The starting design is an antibody Fv that lies across the β-strands of its target, a bacterial DUF503 domain-containing protein. Nothing here is measured in a laboratory: the structures are predicted, and each effect is judged from the computed interface.

Target sequence: MVIGALRIELYIDGNRSLKGKRQMLRSVIQRVKSRFGNVSISEVDSQDLWQRATIGVSFVSNDAPYVNSVLDQVSGFIESMGIVQIVSRDLEIIHF

Starting design: VH: QVQLVQSGAEVKKPGASVKVSCKAFGYTFTSYRIHWVRQAPGQGLEWVGWINPNSGRTNYAQKFQGRVTMTRDTSISTAYMELSRLRSDDTAVYYCARNERRDNPLDIWGQGTMVTVSS VL: DIQMTQSPSSVSASVGDRVTIACRASESISMARNWYQQRPGKAPQLLIYALNFLHSGVPSRFSGSGSGTDFTLTINSLQPEDFATYYCQQSYSRRFTFGGGTKLEIK

Numbering is sequential along each chain. Binder residues are marked heavy or light, and all others belong to the target. Heavy Arg33 and heavy Arg57 meet an acidic patch formed by Asp90 and Glu92, while CDR-H3 reaches Arg7, Glu9 and Arg52. The light chain covers Ile86 and Val87, with light Met31 pairing backbone to backbone with Ile86. Each round mutates the best design so far, called the parent sequence, and only an improvement replaces it.

## Round 1

Relative to the parent sequence, heavy R102Q, heavy D103I and light S30H greatly weaken the predicted association. No reliable pose emerges. The heavy mutations remove the charges that pair with Glu9 and Arg52, a plausible cost, and histidine may crowd the site where light Ser30 bonds to the Ile86 backbone.

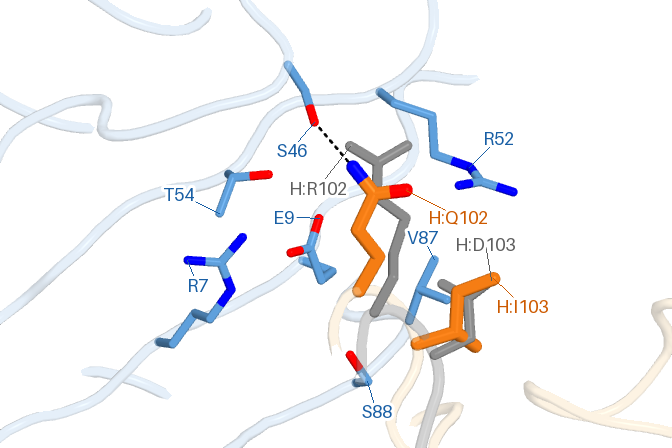
Heavy R102Q and D103I near target Glu9 and Arg52, with old side chains gray, new ones orange and target residues blue. These views use one predicted model apiece and draw its polar contacts as dashes; a bond that most other predictions lack is treated as absent in the text.

## Round 2

The computed verdict on heavy K102's introduction (R102K), light A32V and light L51A is improved binding, and all three are carried forward. Light Val32 packs against Ile86, Val87 and Ser88, where alanine only grazes the strand, and light Ala51 gains contact with Val87. Heavy Lys102 keeps the arginine's hydrogen bonds but not its Glu9 salt bridge, so closer nonpolar packing seems the likelier benefit.

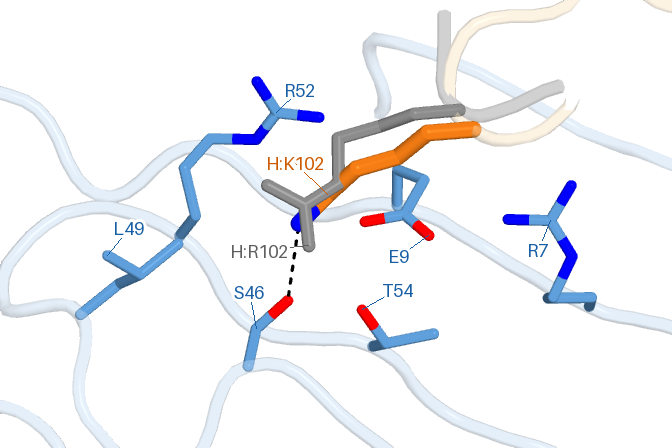
Heavy R102K near target Arg7, Glu9 and Ser46.

## Round 3

Heavy R57Y, light M31N and light Y92L make for a far worse predicted binder, with no dependable placement. Tyrosine cannot reproduce the salt bridge from heavy Arg57 to Glu92. The light mutations may also sacrifice the methionine's packing against Gln85 and Val87 and the aromatic contact with Arg89.

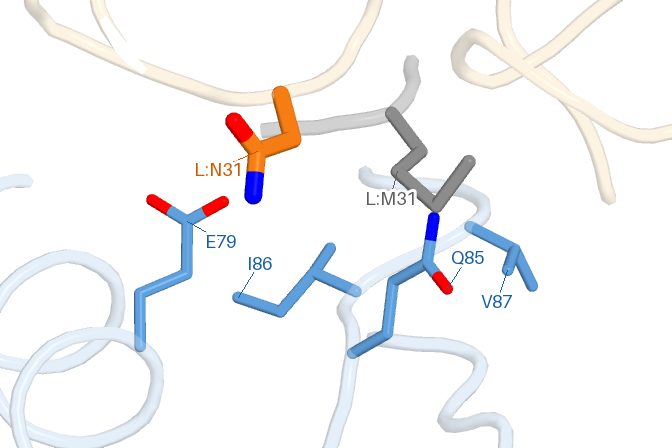
Light M31N near target Gln85, Ile86 and Val87.

## Round 4

The combination of heavy D103Y, light S30D and light Y92A is predicted to be strongly unfavorable for binding. The pose is uncertain, but light Ser30 hydrogen-bonds to Glu79 in the parent sequence, so aspartate there would probably be repelled. The other mutations remove the charge paired with Arg52 and the ring resting on Arg89.

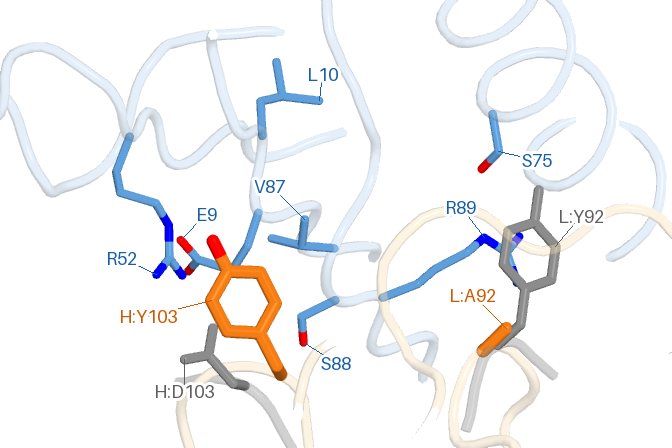
Light Y92A and heavy D103Y, overlaid on the parent pose, near target Arg52 and Arg89.

## Round 5

The modelled outcome of heavy D103F, light R33L and light N52K is a gain in binding, and the variant becomes the parent sequence. Heavy Phe103 trades a salt bridge with Arg52 for packing against Arg52 and Val87, and removes a negative charge near Glu9. That exchange could explain the gain, though it is not isolated. Light Leu33 makes no lasting contact, and light Lys52 only brushes Tyr11.

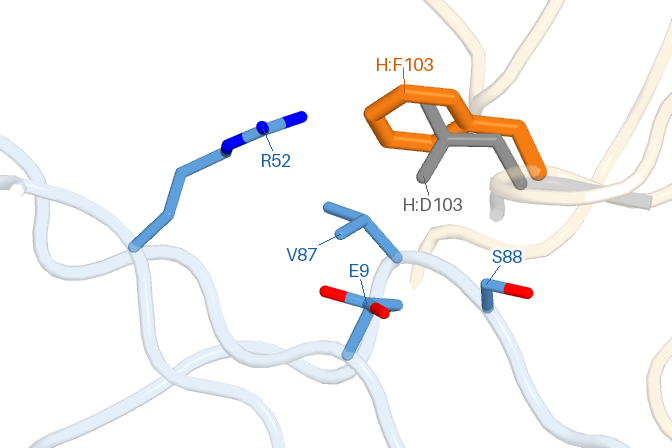
Heavy D103F near target Glu9, Arg52 and Val87.

## Round 6

Taken together, heavy F103S, heavy N104H and light A50I appear to disfavor binding in the prediction. Serine gives up the ring's packing against Arg52 and Val87. Heavy His104 exchanges a bond to the Arg89 backbone for contacts with Ser88 and Asp90, apparently without compensating, while light Ile50 still meets Val87.

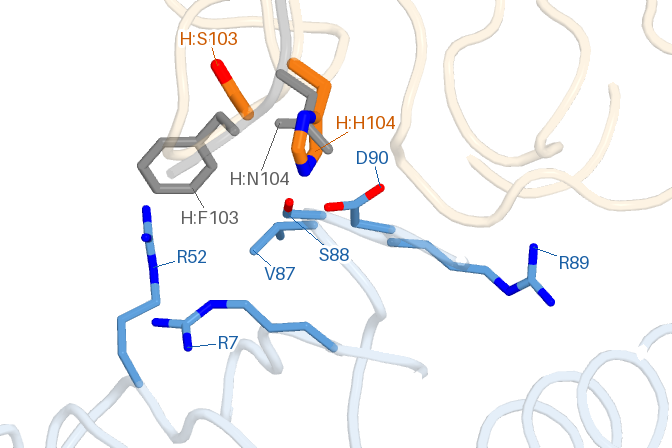
Heavy N104H and F103S near target Arg52, Ser88 and Asp90.

## Round 7

Compared with the parent sequence, heavy R33H, W50I and K102W sharply weaken the modelled association. The salt bridges from heavy Arg33 to Asp90 and Glu92 disappear, as does the packing of heavy Trp50 against Glu92. Heavy Trp102 finds Arg7 and Asp45, but releasing the acidic patch probably outweighs this.

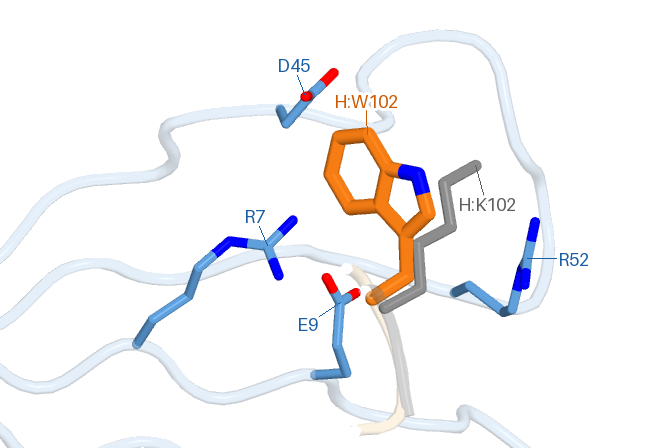
Heavy K102W near target Arg7 and Asp45.

## Round 8

The verdict on heavy K102R, light V32T and light S91T is reduced predicted binding. The contacts do not explain it: heavy Arg102 gains a Glu9 salt bridge, and both light positions keep their partners. One possibility is that the hydroxyl of light Thr32 suits nonpolar Ile86 and Val87 less well than valine's methyl group.

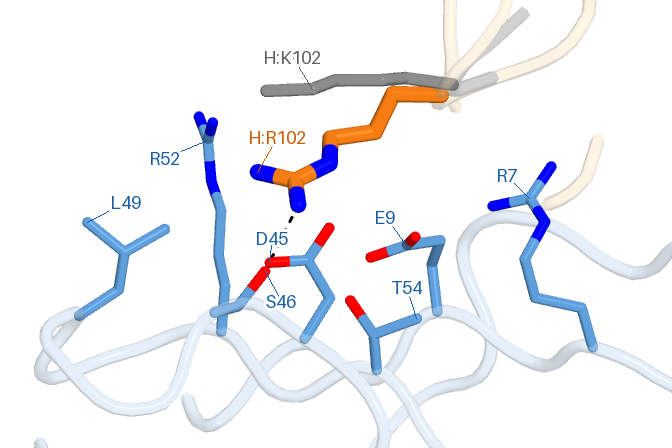
Heavy K102R near target Glu9, Ser46 and Arg52.

## Round 9

Heavy K102S, light A50I and light Y92W are expected to make a much worse binder. Heavy Ser102 loses the backbone bond to Ser88, and heavy Arg101 loses its bond to Arg7. Light Trp92 adds contact with Ser75 and light Ile50 stays against Val87, but light Met31 slips off Val87, suggesting that the interface is less well seated.

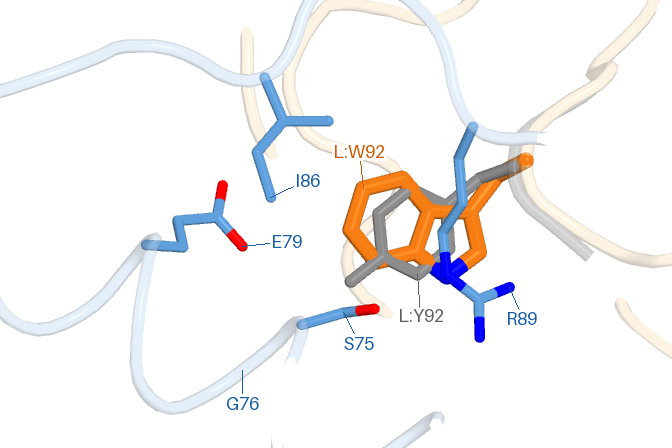
Light Y92W near target Ser75, Ile86 and Arg89.

## Round 10

Heavy R33K, F103Y and N104K are computed to be highly unfavorable for binding. Heavy Lys33 holds neither Asp90 nor Glu92, despite keeping a positive charge. Heavy Tyr103 now meets Ala64, Pro65 and Asn68, and heavy Lys104 pairs with Asp72. These new partners indicate that the loop has left its site near Val87 and Arg89.

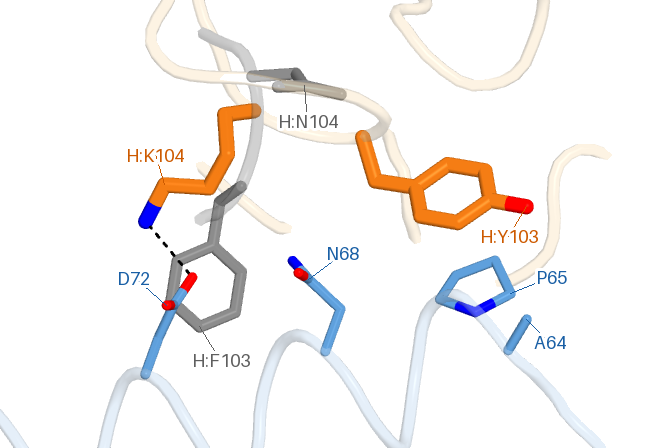
Heavy F103Y and N104K near target Ala64, Pro65, Asn68 and Asp72, with the parent overlaid on the variant's pose.

## Round 11

The predicted outcome of heavy F103E, light V32Y and light Y92K is a large loss of binding. Without a trustworthy pose, the reasons are conjectural. Charged side chains replace two packing rings, with glutamate returning an acid to the vicinity of Glu9, and tyrosine may overfill the space that light Val32 occupies.

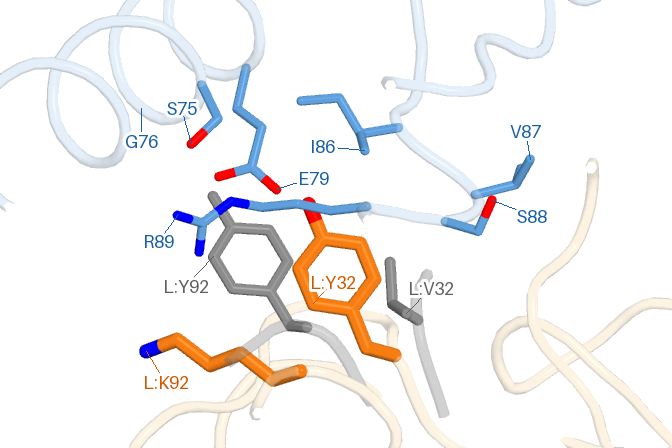
Light V32Y and Y92K near target Ile86, Val87 and Arg89.

## Round 12

As a set, heavy F103T, heavy N104R and light V32Q appear to disfavor modelled binding strongly. Heavy Arg104 gains a salt bridge with Asp90, but heavy Thr103 scarcely reaches the ring's former partners. Light Gln32 shifts from Ile86 and Val87 toward Arg89, and light Met31 loses its backbone pairing. Added polar contacts seem a poor substitute for the fit along this strand.

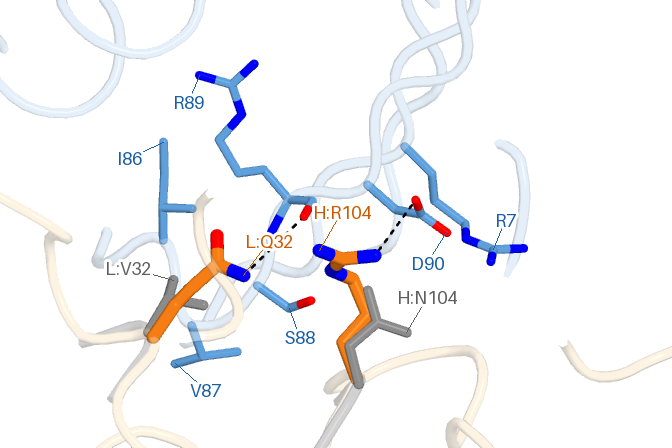
Light V32Q and heavy N104R near target Val87, Arg89 and Asp90.

## Round 13

Against the parent sequence, heavy W50K, heavy K102Q and light S30N greatly weaken the computed association. The complex cannot be placed with confidence. Losing the tryptophan against Glu92, neutralizing heavy Lys102 and enlarging light Ser30 beside Ile86 could each contribute.

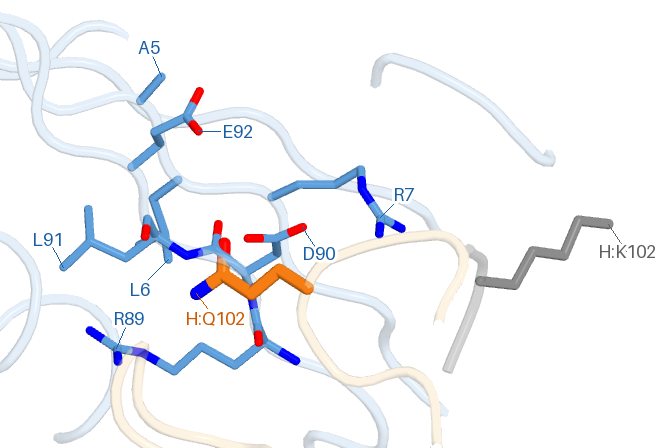
Heavy K102Q, overlaid on the parent pose, with target Arg7, Asp90 and Glu92.

## Round 14

The verdict on heavy K102P, light S91T and light R95S is essentially unchanged predicted binding, so the parent sequence stays. Heavy Pro102 keeps the backbone bond to Ser88, packs against Glu9 and removes a positive charge near Arg52. This may offset the hydrogen bonds lost by heavy Arg101 and heavy Asn104. Neither light position has much contact before or after.

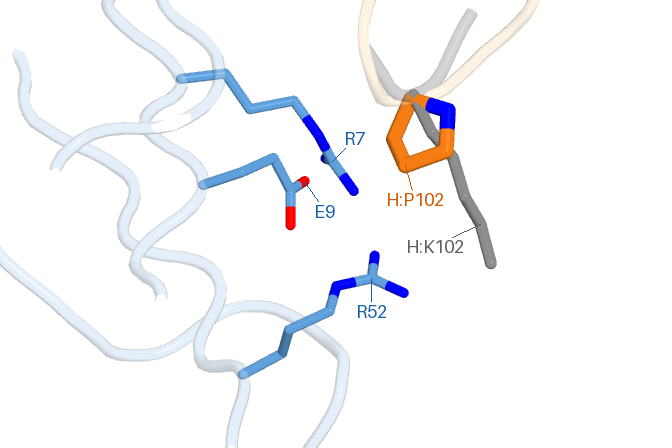
Heavy K102P near target Arg7, Glu9 and Arg52.

## Round 15

Heavy N52G, heavy N104V and light R94K make for a far worse binder in the prediction, and no credible pose results. Valine cannot supply the side-chain hydrogen bond from heavy Asn104 to the Arg89 backbone, and lysine may cover Leu91 and Ile93 less well than light Arg94. Heavy Asn52 has only marginal contact to lose.

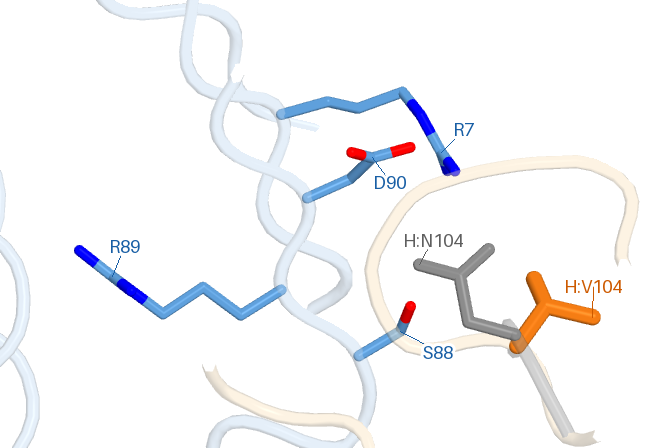
Heavy N104V, overlaid on the parent pose, near target Ser88, Arg89 and Asp90.

## Round 16

Heavy N52D, P105I and L106F are predicted to be favorable for binding, and all enter the parent sequence. None of the new side chains steadily touches the target, so the effect is probably indirect, perhaps through the shape of CDR-H3. Heavy Arg101 gains a salt bridge with Asp90, heavy Phe103 extends its packing to Ser88, and light Ser30 bonds to Glu79 instead of the Ile86 backbone.

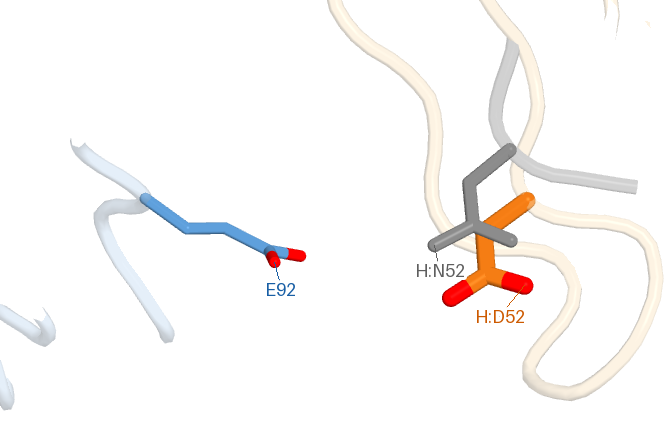
Heavy N52D with target Glu92.

## Round 17

The computed outcome of heavy K102R, heavy F103R and light V32A is a loss of binding. Heavy Arg102 preserves the lysine's salt bridges with Glu9 and Asp45 but lies near the like charge of Arg7. Heavy Arg103 and light Ala32 both surrender packing around Val87, a likely source of the decline.

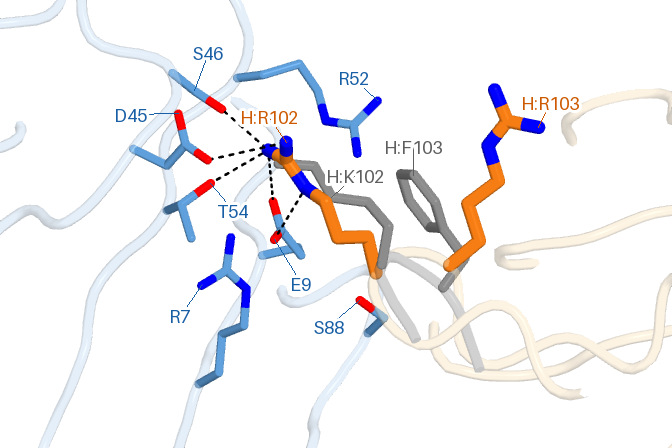
Heavy K102R and F103R near target Arg7, Glu9, Asp45 and Arg52.

## The resulting design

The best design is that of round 16, whose predicted binding is far better than the start's and whose interface is confidently modelled. It carries heavy N52D, R102K, D103F, P105I and L106F, with light A32V, R33L, L51A and N52K.

Final design: VH: QVQLVQSGAEVKKPGASVKVSCKAFGYTFTSYRIHWVRQAPGQGLEWVGWIDPNSGRTNYAQKFQGRVTMTRDTSISTAYMELSRLRSDDTAVYYCARNERKFNIFDIWGQGTMVTVSS VL: DIQMTQSPSSVSASVGDRVTIACRASESISMVLNWYQQRPGKAPQLLIYAAKFLHSGVPSRFSGSGSGTDFTLTINSLQPEDFATYYCQQSYSRRFTFGGGTKLEIK

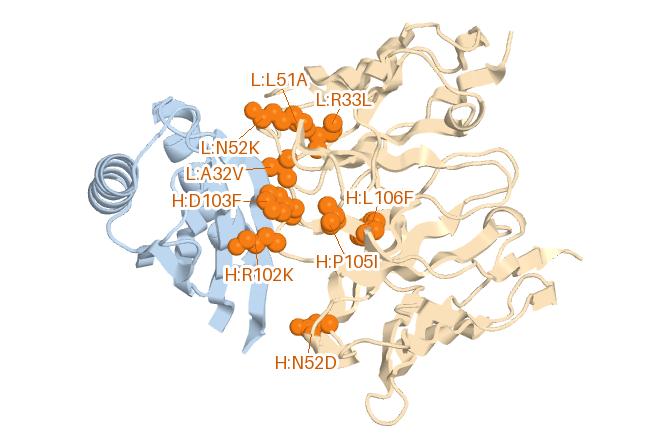
The final complex, with the target pale blue, the binder pale orange and side chains that differ from the start as orange spheres.

The predictions favor a binder that follows the target strand from Gln85 to Ile94 and matches its changing chemistry, although mutations made in groups leave each preference an inference. Around Ile86 and Val87, they favor well-fitted nonpolar side chains: light Met31, light Val32 and heavy Phe103. At Arg89, they favor the ring of light Tyr92 and a small hydrogen-bonding residue, heavy Asn104, with light Arg94 covering Leu91 and Ile93 beyond. Asp90 and Glu92 are best met by arginines at heavy 33, 57 and 101, supported by heavy Trp50. Lysine suits heavy 102, although the tolerated proline variant suggests that its charge is dispensable.

The predictions weigh against polar or charged residues at heavy 103, smaller, bulkier or more polar replacements for light Val32, an acid facing Glu79, and removal of the arginines at the acidic patch. New salt bridges do not appear to repay lost packing and backbone hydrogen bonds along the strand.